A minibinder against the urease accessory protein UreE

The starting design is a helical minibinder of 93 residues with no reliably predicted position on its target, the urease accessory protein UreE of Prochlorococcus marinus. All structures and binding outcomes here are computed, and none is measured.

Target sequence: MRMNKQIVVTDWIKEKPKLGSFLKLTLSSDERRILRGKRLTDCDQEIILQLPREGKLNDGDILSTNKSNFYVEIVAKKENLIEISSNSKIELIKTAYHLGNRHVELEIEEGILLTKSDYVIKNMLLNFKVNIKNTKKKFFPERGAHSHE

Starting binder: SEEEEQDEALAKMTMDEIEDLYEPLELLAEGVRNRERKAARQRAAGDGVDPDDAARLAEARRQYRRLRDLIRRALRHMSGSIRRYFRRRYRGQ

The predicted pose of the binder on its target:
């Protein structure tokens, strides 16, 4: 086998090592679902993800590579979001139900919903008794506990 | 302290563990050189360096220096003969 100069990302590790190089990889919510393929780190170093196919990349994950003491740290990208709120809990619940029916990804927090900024979604929200505002935050959409293809 | 814990870990590093850091170091150095060439092309075109590219170059340089400095600290715990081995084998790093 010829010497491999590529950095291949292979597994999660549970504890951040005390020594080593930690390349930051900032990824959007969509990108954090893709566990294989080429990426450019925040310092423009090419890496190849070859992680097990189950799960997703989470903010703060530390990944091992084929190079000793060389790691990748996942950083969730701040994304342009719509923050949805209401003084009425039932209106917020109804809004979440209708957005879910349209397969809109939501982050659900106490008293608010977050989704990616989209003018179609904004226009649809005019039909609900909710307040919306633009924000730029890390996005952690709700997903089932199951991996789906 | 975090500094004391890192220093204790550095003192325990083997020669092989230190040597394993030189391949990542060269990869980081190559990334810095690639970014420097890109910035040079932008300036040669009369455009000045794109701010996003400048930020990526700064991050690449920082990561390179952090690893280089970590290697140098680890080598302070090694014998003179081991330090000479690394100096000869990895000149310019």
């Amino acid at each position: 086998m010829r010497m491999n100069k590529q950095i291949v990302v292979t597994d999660w590790i549970k504890e951040k090592p005390k020594l080593g190089s930690f390349l930051k990889l900032t990824l959007s919510s969509d990108e954090r679902r893709i566990l294989r393929g080429k990426r450019l780190t925040d310092c423009d170093q090419e890496i190849i993800l070859q992680l097990p196919r189950e799960g997703k990349l989470n903010d703060g994950d530390i990944l091992s590579t084929n190079k000793s003491n060389f790691y990748v740290e996942i950083v969730a990208k701040k994304e342009n979001l719509i923050e949805i709120s209401s003084n009425s809990k039932i209106e917020l619940i109804k809004t979440a139900y209708h957005l879910g029916n349209r397969h809109v990804e939501l982050e659900i927090e106490e008293g608010i919903l977050l989704t990616k900024s989209d003018y179609v979604i904004k226009n649809m929200l005019l039909n609900f008794k909710v307040n919306i505002k633009n924000t730029k935050k890390k996005f952690f959409p709700e997903r089932g506990a199951h991996s789906h293809e | 302290s975090e500094e004391e814990e890192q220093d204790e870990a550095l003192a325990k590093m083997t020669m092989d563990e230190i040597e394993d850091l030189y391949e990542p170091l060269e990869l980081l150095a190559e990334g810095v050189r690639n970014r420097e060439r890109k910035a040079a092309r932008q300036r040669a075109a009369g455009d000045g360096v794109d701010p996003d590219d400048a930020a990526r170059l700064a991050e690449a340089r920082r990561q390179y220096r952090r690893l280089r400095d970590l290697i140098r600290r680890a080598l302070r715990h090694m014998s003179g003969s081991i330090r000479r081995y690394f100096r000869r084998r990895y000149r310019g790093q």

Mutations are always in the binder. Each mutant is made from the best design so far, called the baseline, and compared with it.

The first mutant, Glu5Tyr + Arg35His, changes residues in the first and second helices, neither with an identifiable partner. It is predicted to bind more weakly. Its placement is also uncertain, so no contacts explain the loss.

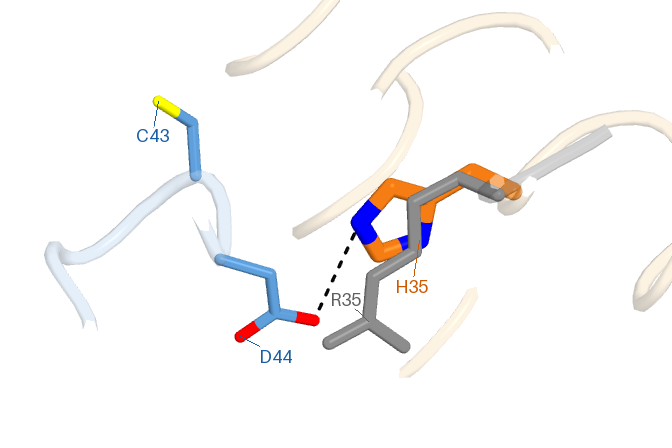
Arg35His near target Cys43 and Asp44, with the old side chain gray, the new one orange and target residues blue. Each close-up shows one of several predicted models, with close polar atoms joined by dashes; the discussion ignores those that don't recur across predictions.

Glu5Tyr alone exchanges the same acid for an aromatic ring. This mutant is expected to be a weaker binder, though with some doubt. There is still no dependable interface to interpret, and the starting design remains the baseline.

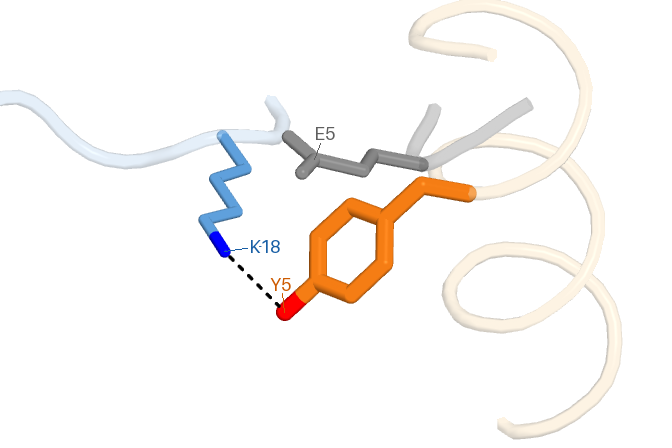
Glu5Tyr beside target Lys18.

Pro24Asn + Leu70Ser puts polar residues into the second and third helices, again at positions without established contacts. The modelled interaction gets far stronger, and the pair is carried forward. The binder now has a defined seat, with Asn24 hydrogen bonding to the backbone of target Ser68 and resting against target Phe70. Ser70 makes no consistent contact. Removing proline may let the second helix form more regularly, but neither mutation can be credited separately.

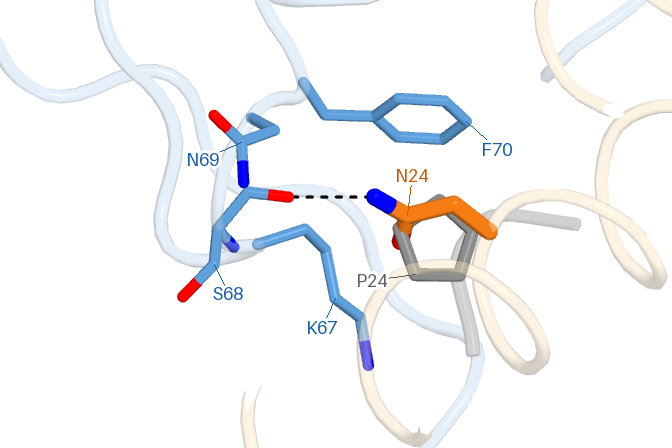
Pro24Asn with target Lys67, Ser68, Asn69 and Phe70.

Leu27Ile alters a second-helix residue that lies against target Lys5, Ile7 and Phe70 and hydrogen bonds through its backbone to target Gln45. The mutation is predicted to stabilize the complex and joins the baseline. Ile27 meets target Ile7, Lys67 and Phe70. Since the two side chains are equal in size, the gain plausibly comes from shape, with isoleucine branching closer to the backbone.

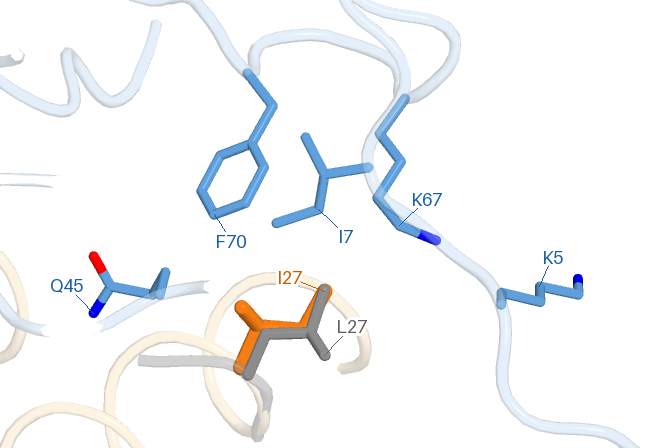
Leu27Ile among target Lys5, Ile7, Gln45, Lys67 and Phe70.

In Gly31Tyr + Leu67Arg, the second-helix glycine being replaced grazes target Cys43 and Gln45, and the third-helix leucine grazes target Ser21. The mutant is expected to be a far weaker binder, and its placement becomes uncertain. A ring may crowd position 31, a charge may be unwelcome at 67, or both.

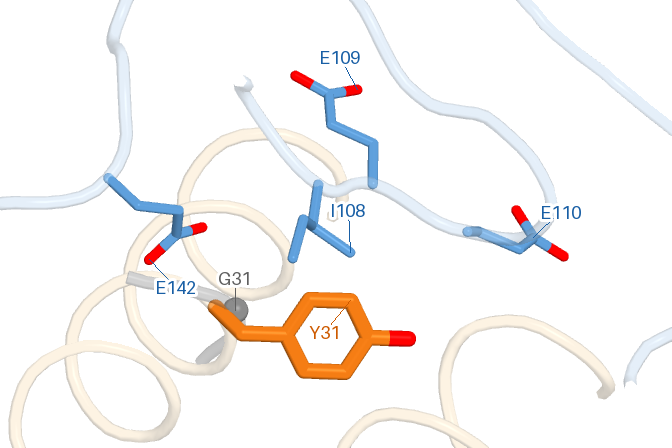
Gly31Tyr with target Ile108, Glu109, Glu110 and Glu142, the old binder superposed on the new pose.

Gln6Glu puts a charge on a first-helix residue that hydrogen bonds to the backbone of target Lys18 and leans on target Leu19. Predicted binding is essentially unchanged, and the baseline keeps glutamine. Glu6 only brushes target Leu19, which loses binder Ala9 and Leu10 but gains Met13, perhaps in compensation.

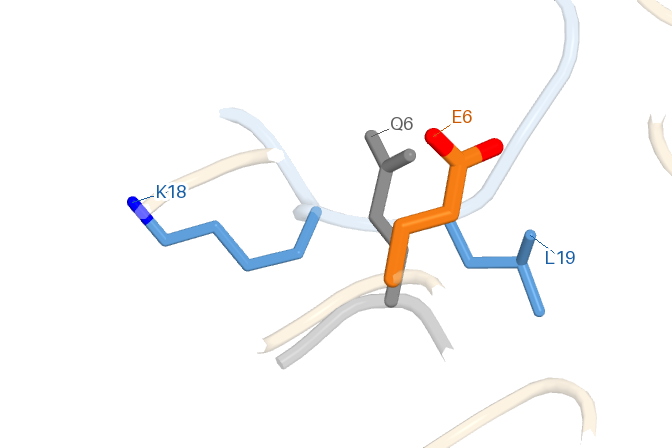
Gln6Glu beside target Lys18 and Leu19.

Leu10Ala + Met13Leu changes a first-helix leucine resting on target Leu19 and a loop methionine just reaching target Asn69. The pair is expected to hurt greatly. No reliable arrangement remains, possibly because alanine offers too little nonpolar surface or because leucine fits the loop poorly.

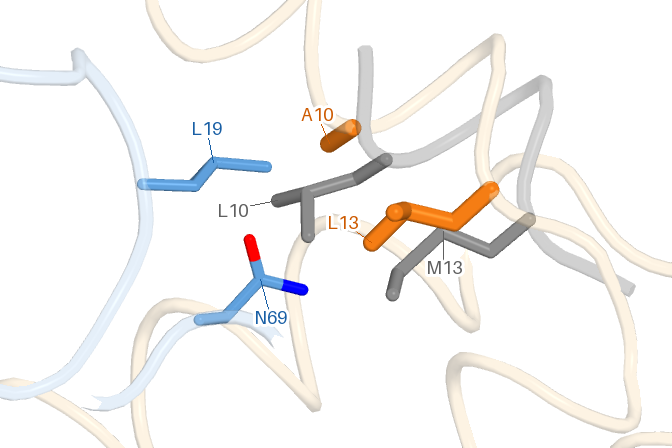
Leu10Ala + Met13Leu with target Leu19 and Asn69.

Asn24Leu + Arg35Met replaces two polar contacts in the second helix. Asn24 engages target Ser68 and Phe70, while Arg35 hydrogen bonds to the backbone of target Asp42 and forms a salt bridge with target Asp44. This mutant is predicted to bind more tightly and becomes the baseline. The binder shifts, setting Leu24 against target Phe22, Leu23 and Phe70 and Met35 against target Cys43, and binder Asp20 gains a salt bridge to target Arg2. Burial of nonpolar surface at either mutated site could explain the gain.

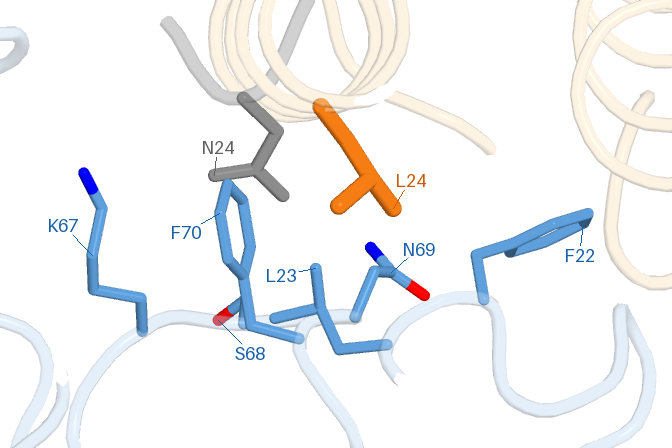
Asn24Leu with target Phe22, Leu23, Ser68 and Phe70.

Leu24Asn + Gly31Asn removes the leucine from target Phe22, Leu23 and Phe70 and adds a side chain where glycine skims target Cys43. The modelled interaction gets weaker. In a shifted pose, Asn24 recovers its bond to the backbone of target Ser68 and Asn31 bonds to target Gln45, while binder Gln6 and Ala9 leave target Lys18. The new hydrogen bonds may not repay the cost of taking their polar groups out of water.

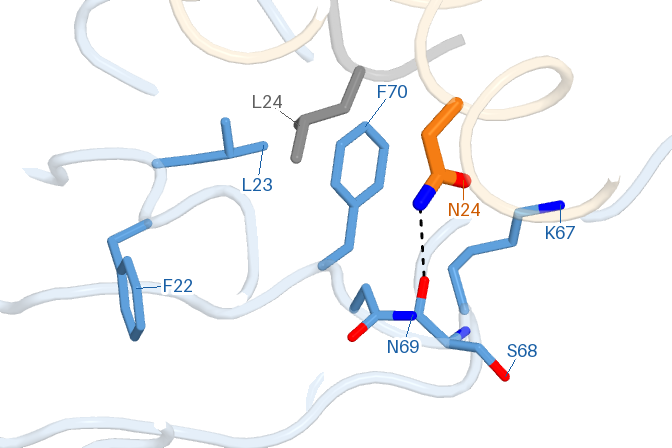
Leu24Asn, from the double mutant, with target Phe22, Leu23, Ser68 and Phe70.

Leu24Asn by itself takes the same leucine away from its nonpolar partners. Binding is predicted to stay about the same, and Leu24 is retained. The binder shifts, and Asn24 again engages target Ser68 and Phe70. Position 24 evidently accepts either chemistry, which suggests that Arg35Met supplies the earlier gain and Gly31Asn causes the preceding loss.

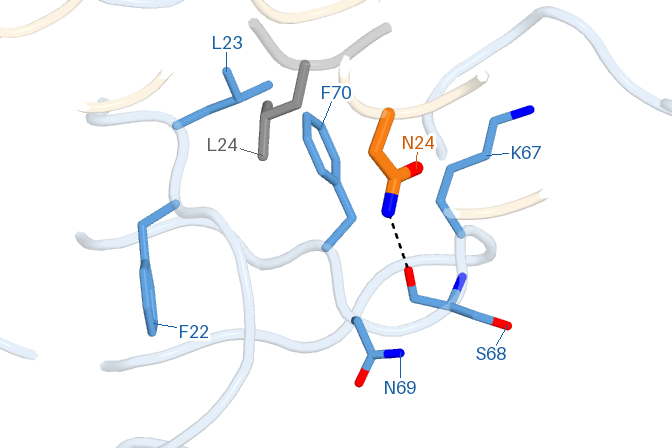
Leu24Asn alone, with target Phe22, Leu23, Ser68 and Phe70.

Gly31Asn + Leu67Ser changes the glycine near target Cys43 and the leucine that now lies on target Phe22. Together they are predicted to destabilize the complex severely, and the binder has no dependable position. Crowding at 31 and loss of nonpolar contact at 67 may both contribute.

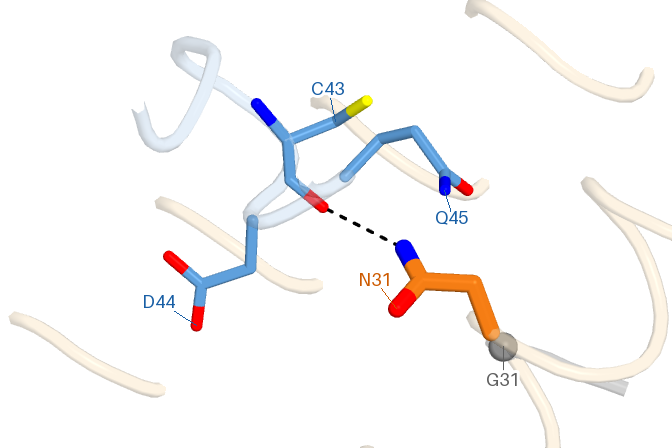
Gly31Asn with target Cys43, Asp44 and Gln45, the old binder superposed on the new pose.

Glu17Asp + Leu67Ser shortens a second-helix acid in slight contact with target Asn69 and again replaces the leucine on target Phe22. The mutant is predicted to bind far more weakly. Asp17 hydrogen bonds to target Asn69 and Ser67 to target Ser21, but these bonds are probably a poor exchange for leucine covering an aromatic ring.

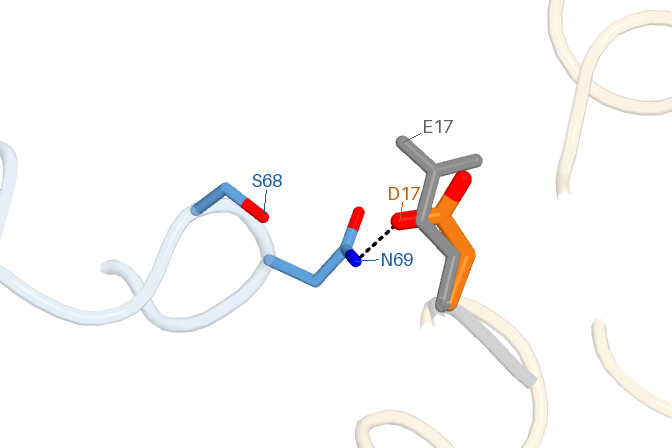
Glu17Asp beside target Ser68 and Asn69.

Asp52Glu + Leu67Trp enlarges two third-helix residues, one paired with target Lys136 and the other touching target Phe22. The modelled interaction gets much weaker. Glu52 preserves the salt bridge, whereas Trp67 lies against target Leu19 and Ser21 instead of Phe22. The bulky indole may not fit the space that leucine fills.

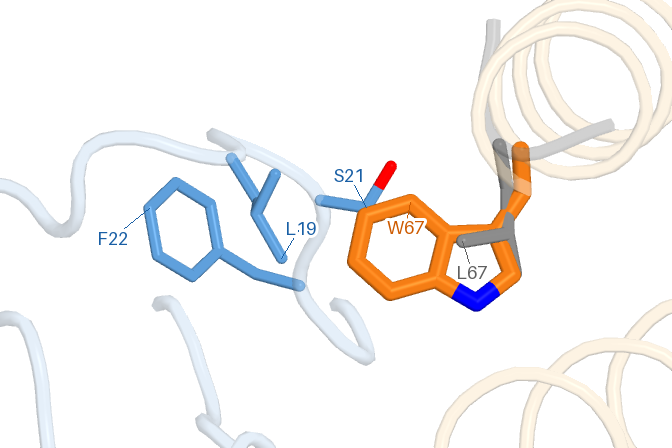
Leu67Trp with target Leu19, Ser21 and Phe22.

Met13Asn + Leu21His replaces two residues that contact target Leu19, with the second-helix leucine also meeting target Asn69. A far weaker binder is expected. Neither new residue holds a steady contact, the pose moves, and binder Leu10 also leaves target Leu19. The polar substitutions seem to dismantle a shared hydrophobic cluster.

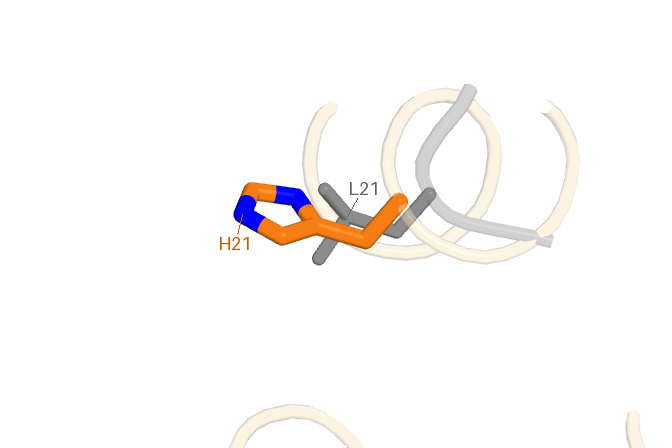
Leu21His, with the old binder superposed on the new pose and no target residue near enough to draw.

Glu17Asn + Glu23Leu removes two acids from the second helix. Glu17 brushes target Asn69, while Glu23 forms a salt bridge with target Lys67 and rests on target Phe70. The pair is expected to hurt badly. Losing the salt bridge is a plausible cause, although the mutant cannot be placed well enough to check.

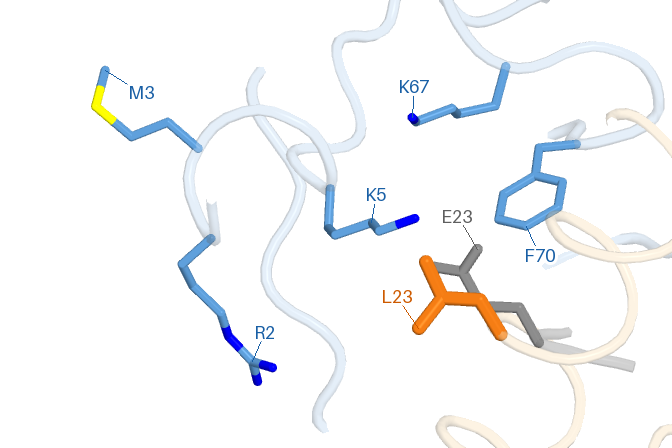
Glu23Leu with target Arg2, Met3, Lys5, Lys67 and Phe70.

Glu23Tyr + Gln63Trp puts aromatic rings in place of that same partner of target Lys67 and a third-helix glutamine lying on target Phe22. This mutant is predicted to bind much more weakly, with no clear docking position. Lost charge at 23 or excess bulk at either site could be responsible.

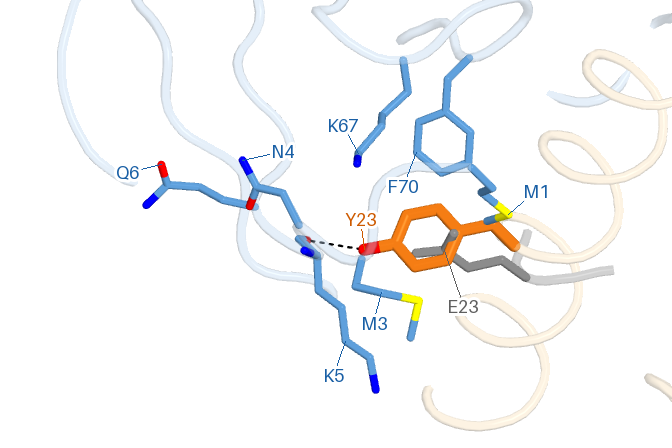
Glu23Tyr with target Met1, Met3, Lys5, Lys67 and Phe70.

Glu23Asp + Asp52Ala trims the acids paired with target Lys67 and Lys136, respectively. The changes are predicted to destabilize the complex. Asp23 pairs instead with target Arg2, which loses binder Glu19 and Asp20, and Ala52 has no lasting contact. Glutamate's reach may matter at 23, though the missing bridge at 52 could equally explain the result.

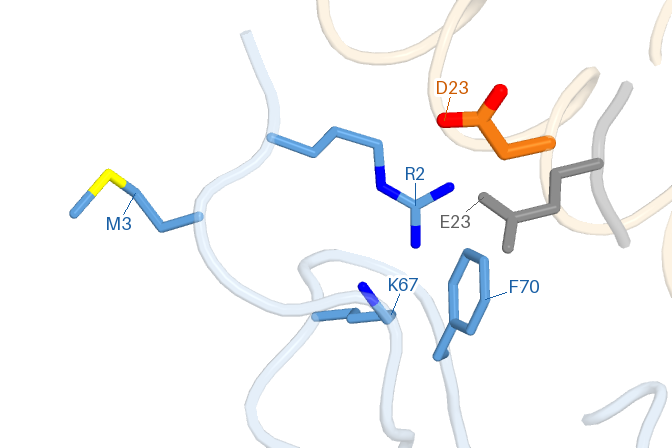
Glu23Asp with target Arg2, Met3, Lys67 and Phe70.

Gln6Tyr + Asp52Glu changes the glutamine bonded to the backbone of target Lys18 and the acid paired with target Lys136. The modelled interaction holds roughly steady, and neither mutation is kept. Tyr6 leans on target Leu19, and Glu52 maintains the salt bridge. This apparent tolerance of glutamate points to tryptophan as the likelier problem in Asp52Glu + Leu67Trp.

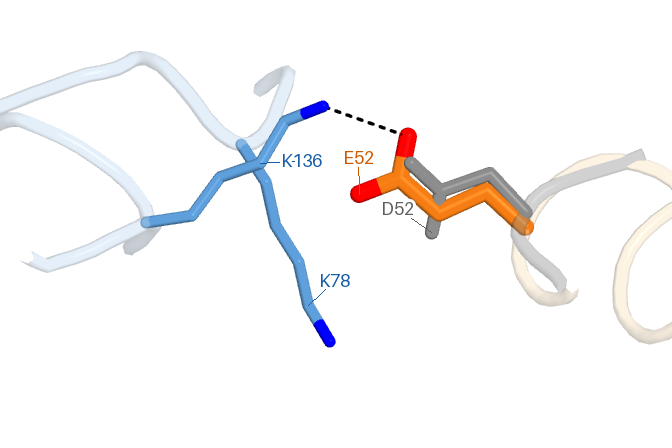
Asp52Glu beside target Lys78 and Lys136.

Met35Asn substitutes a short amide for the methionine resting on target Cys43. This single mutation is predicted to destabilize the complex greatly, leaving the binder without a reliable seat. Both methionine and the earlier arginine reach this part of the target, so asparagine may be too short and offer too little nonpolar surface.

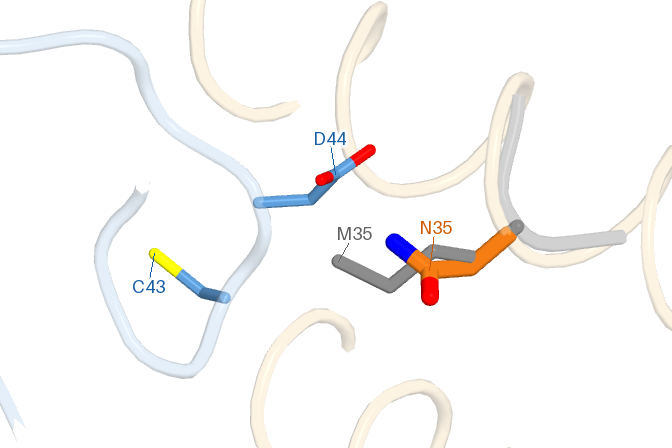
Met35Asn with target Cys43 and Asp44, the old binder superposed on the new pose.

The best design is therefore the baseline established by Asn24Leu + Arg35Met. It differs from the start by Pro24Leu + Leu27Ile + Arg35Met + Leu70Ser and is expected to be a far stronger binder, with a confidently predicted interface.

Final binder: SEEEEQDEALAKMTMDEIEDLYELLEILAEGVRNMERKAARQRAAGDGVDPDDAARLAEARRQYRRLRDSIRRALRHMSGSIRRYFRRRYRGQ

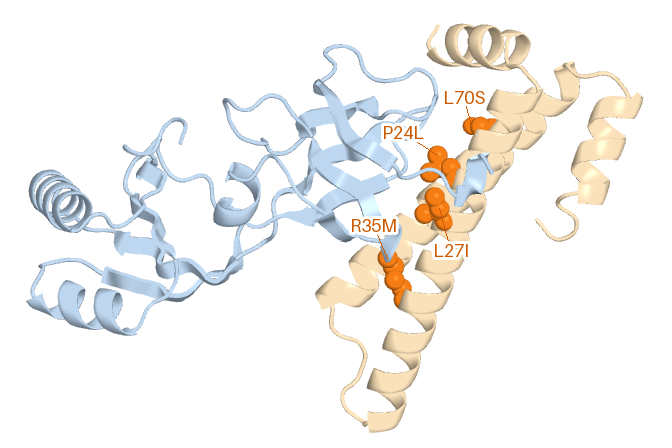
The final complex, with the target pale blue, the binder pale orange and side chains that differ from the start as orange spheres.

The predictions favor a binder that covers target Leu19, Phe22 and Phe70 with aliphatic side chains. Binder Leu10, Met13 and Leu21 gather on target Leu19, binder Leu24, Leu28 and Leu67 on target Phe22, and binder Leu24 and Ile27 on target Phe70. The clearest preferences are isoleucine over leucine at 27 and a long side chain, methionine being the best tried, at 35. Leucine and asparagine serve about equally at 24, and position 6 appears tolerant.

Around this core, the favored design sets acids against the target's basic residues: binder Glu5 with Lys18, Glu19 and Asp20 with Arg2, Glu23 with Lys67, and aspartate or glutamate at 52 with Lys136. The predictions argue against asparagine at 35 and, on the less direct evidence of paired mutations, against adding a side chain at 31, replacing Glu23, thinning the cluster around target Leu19, or putting polar or very bulky residues at 67. Mutants that gain hydrogen bonds at 31 or 67 are still expected to be weaker binders, so preserving the fit appears to matter more than adding such bonds.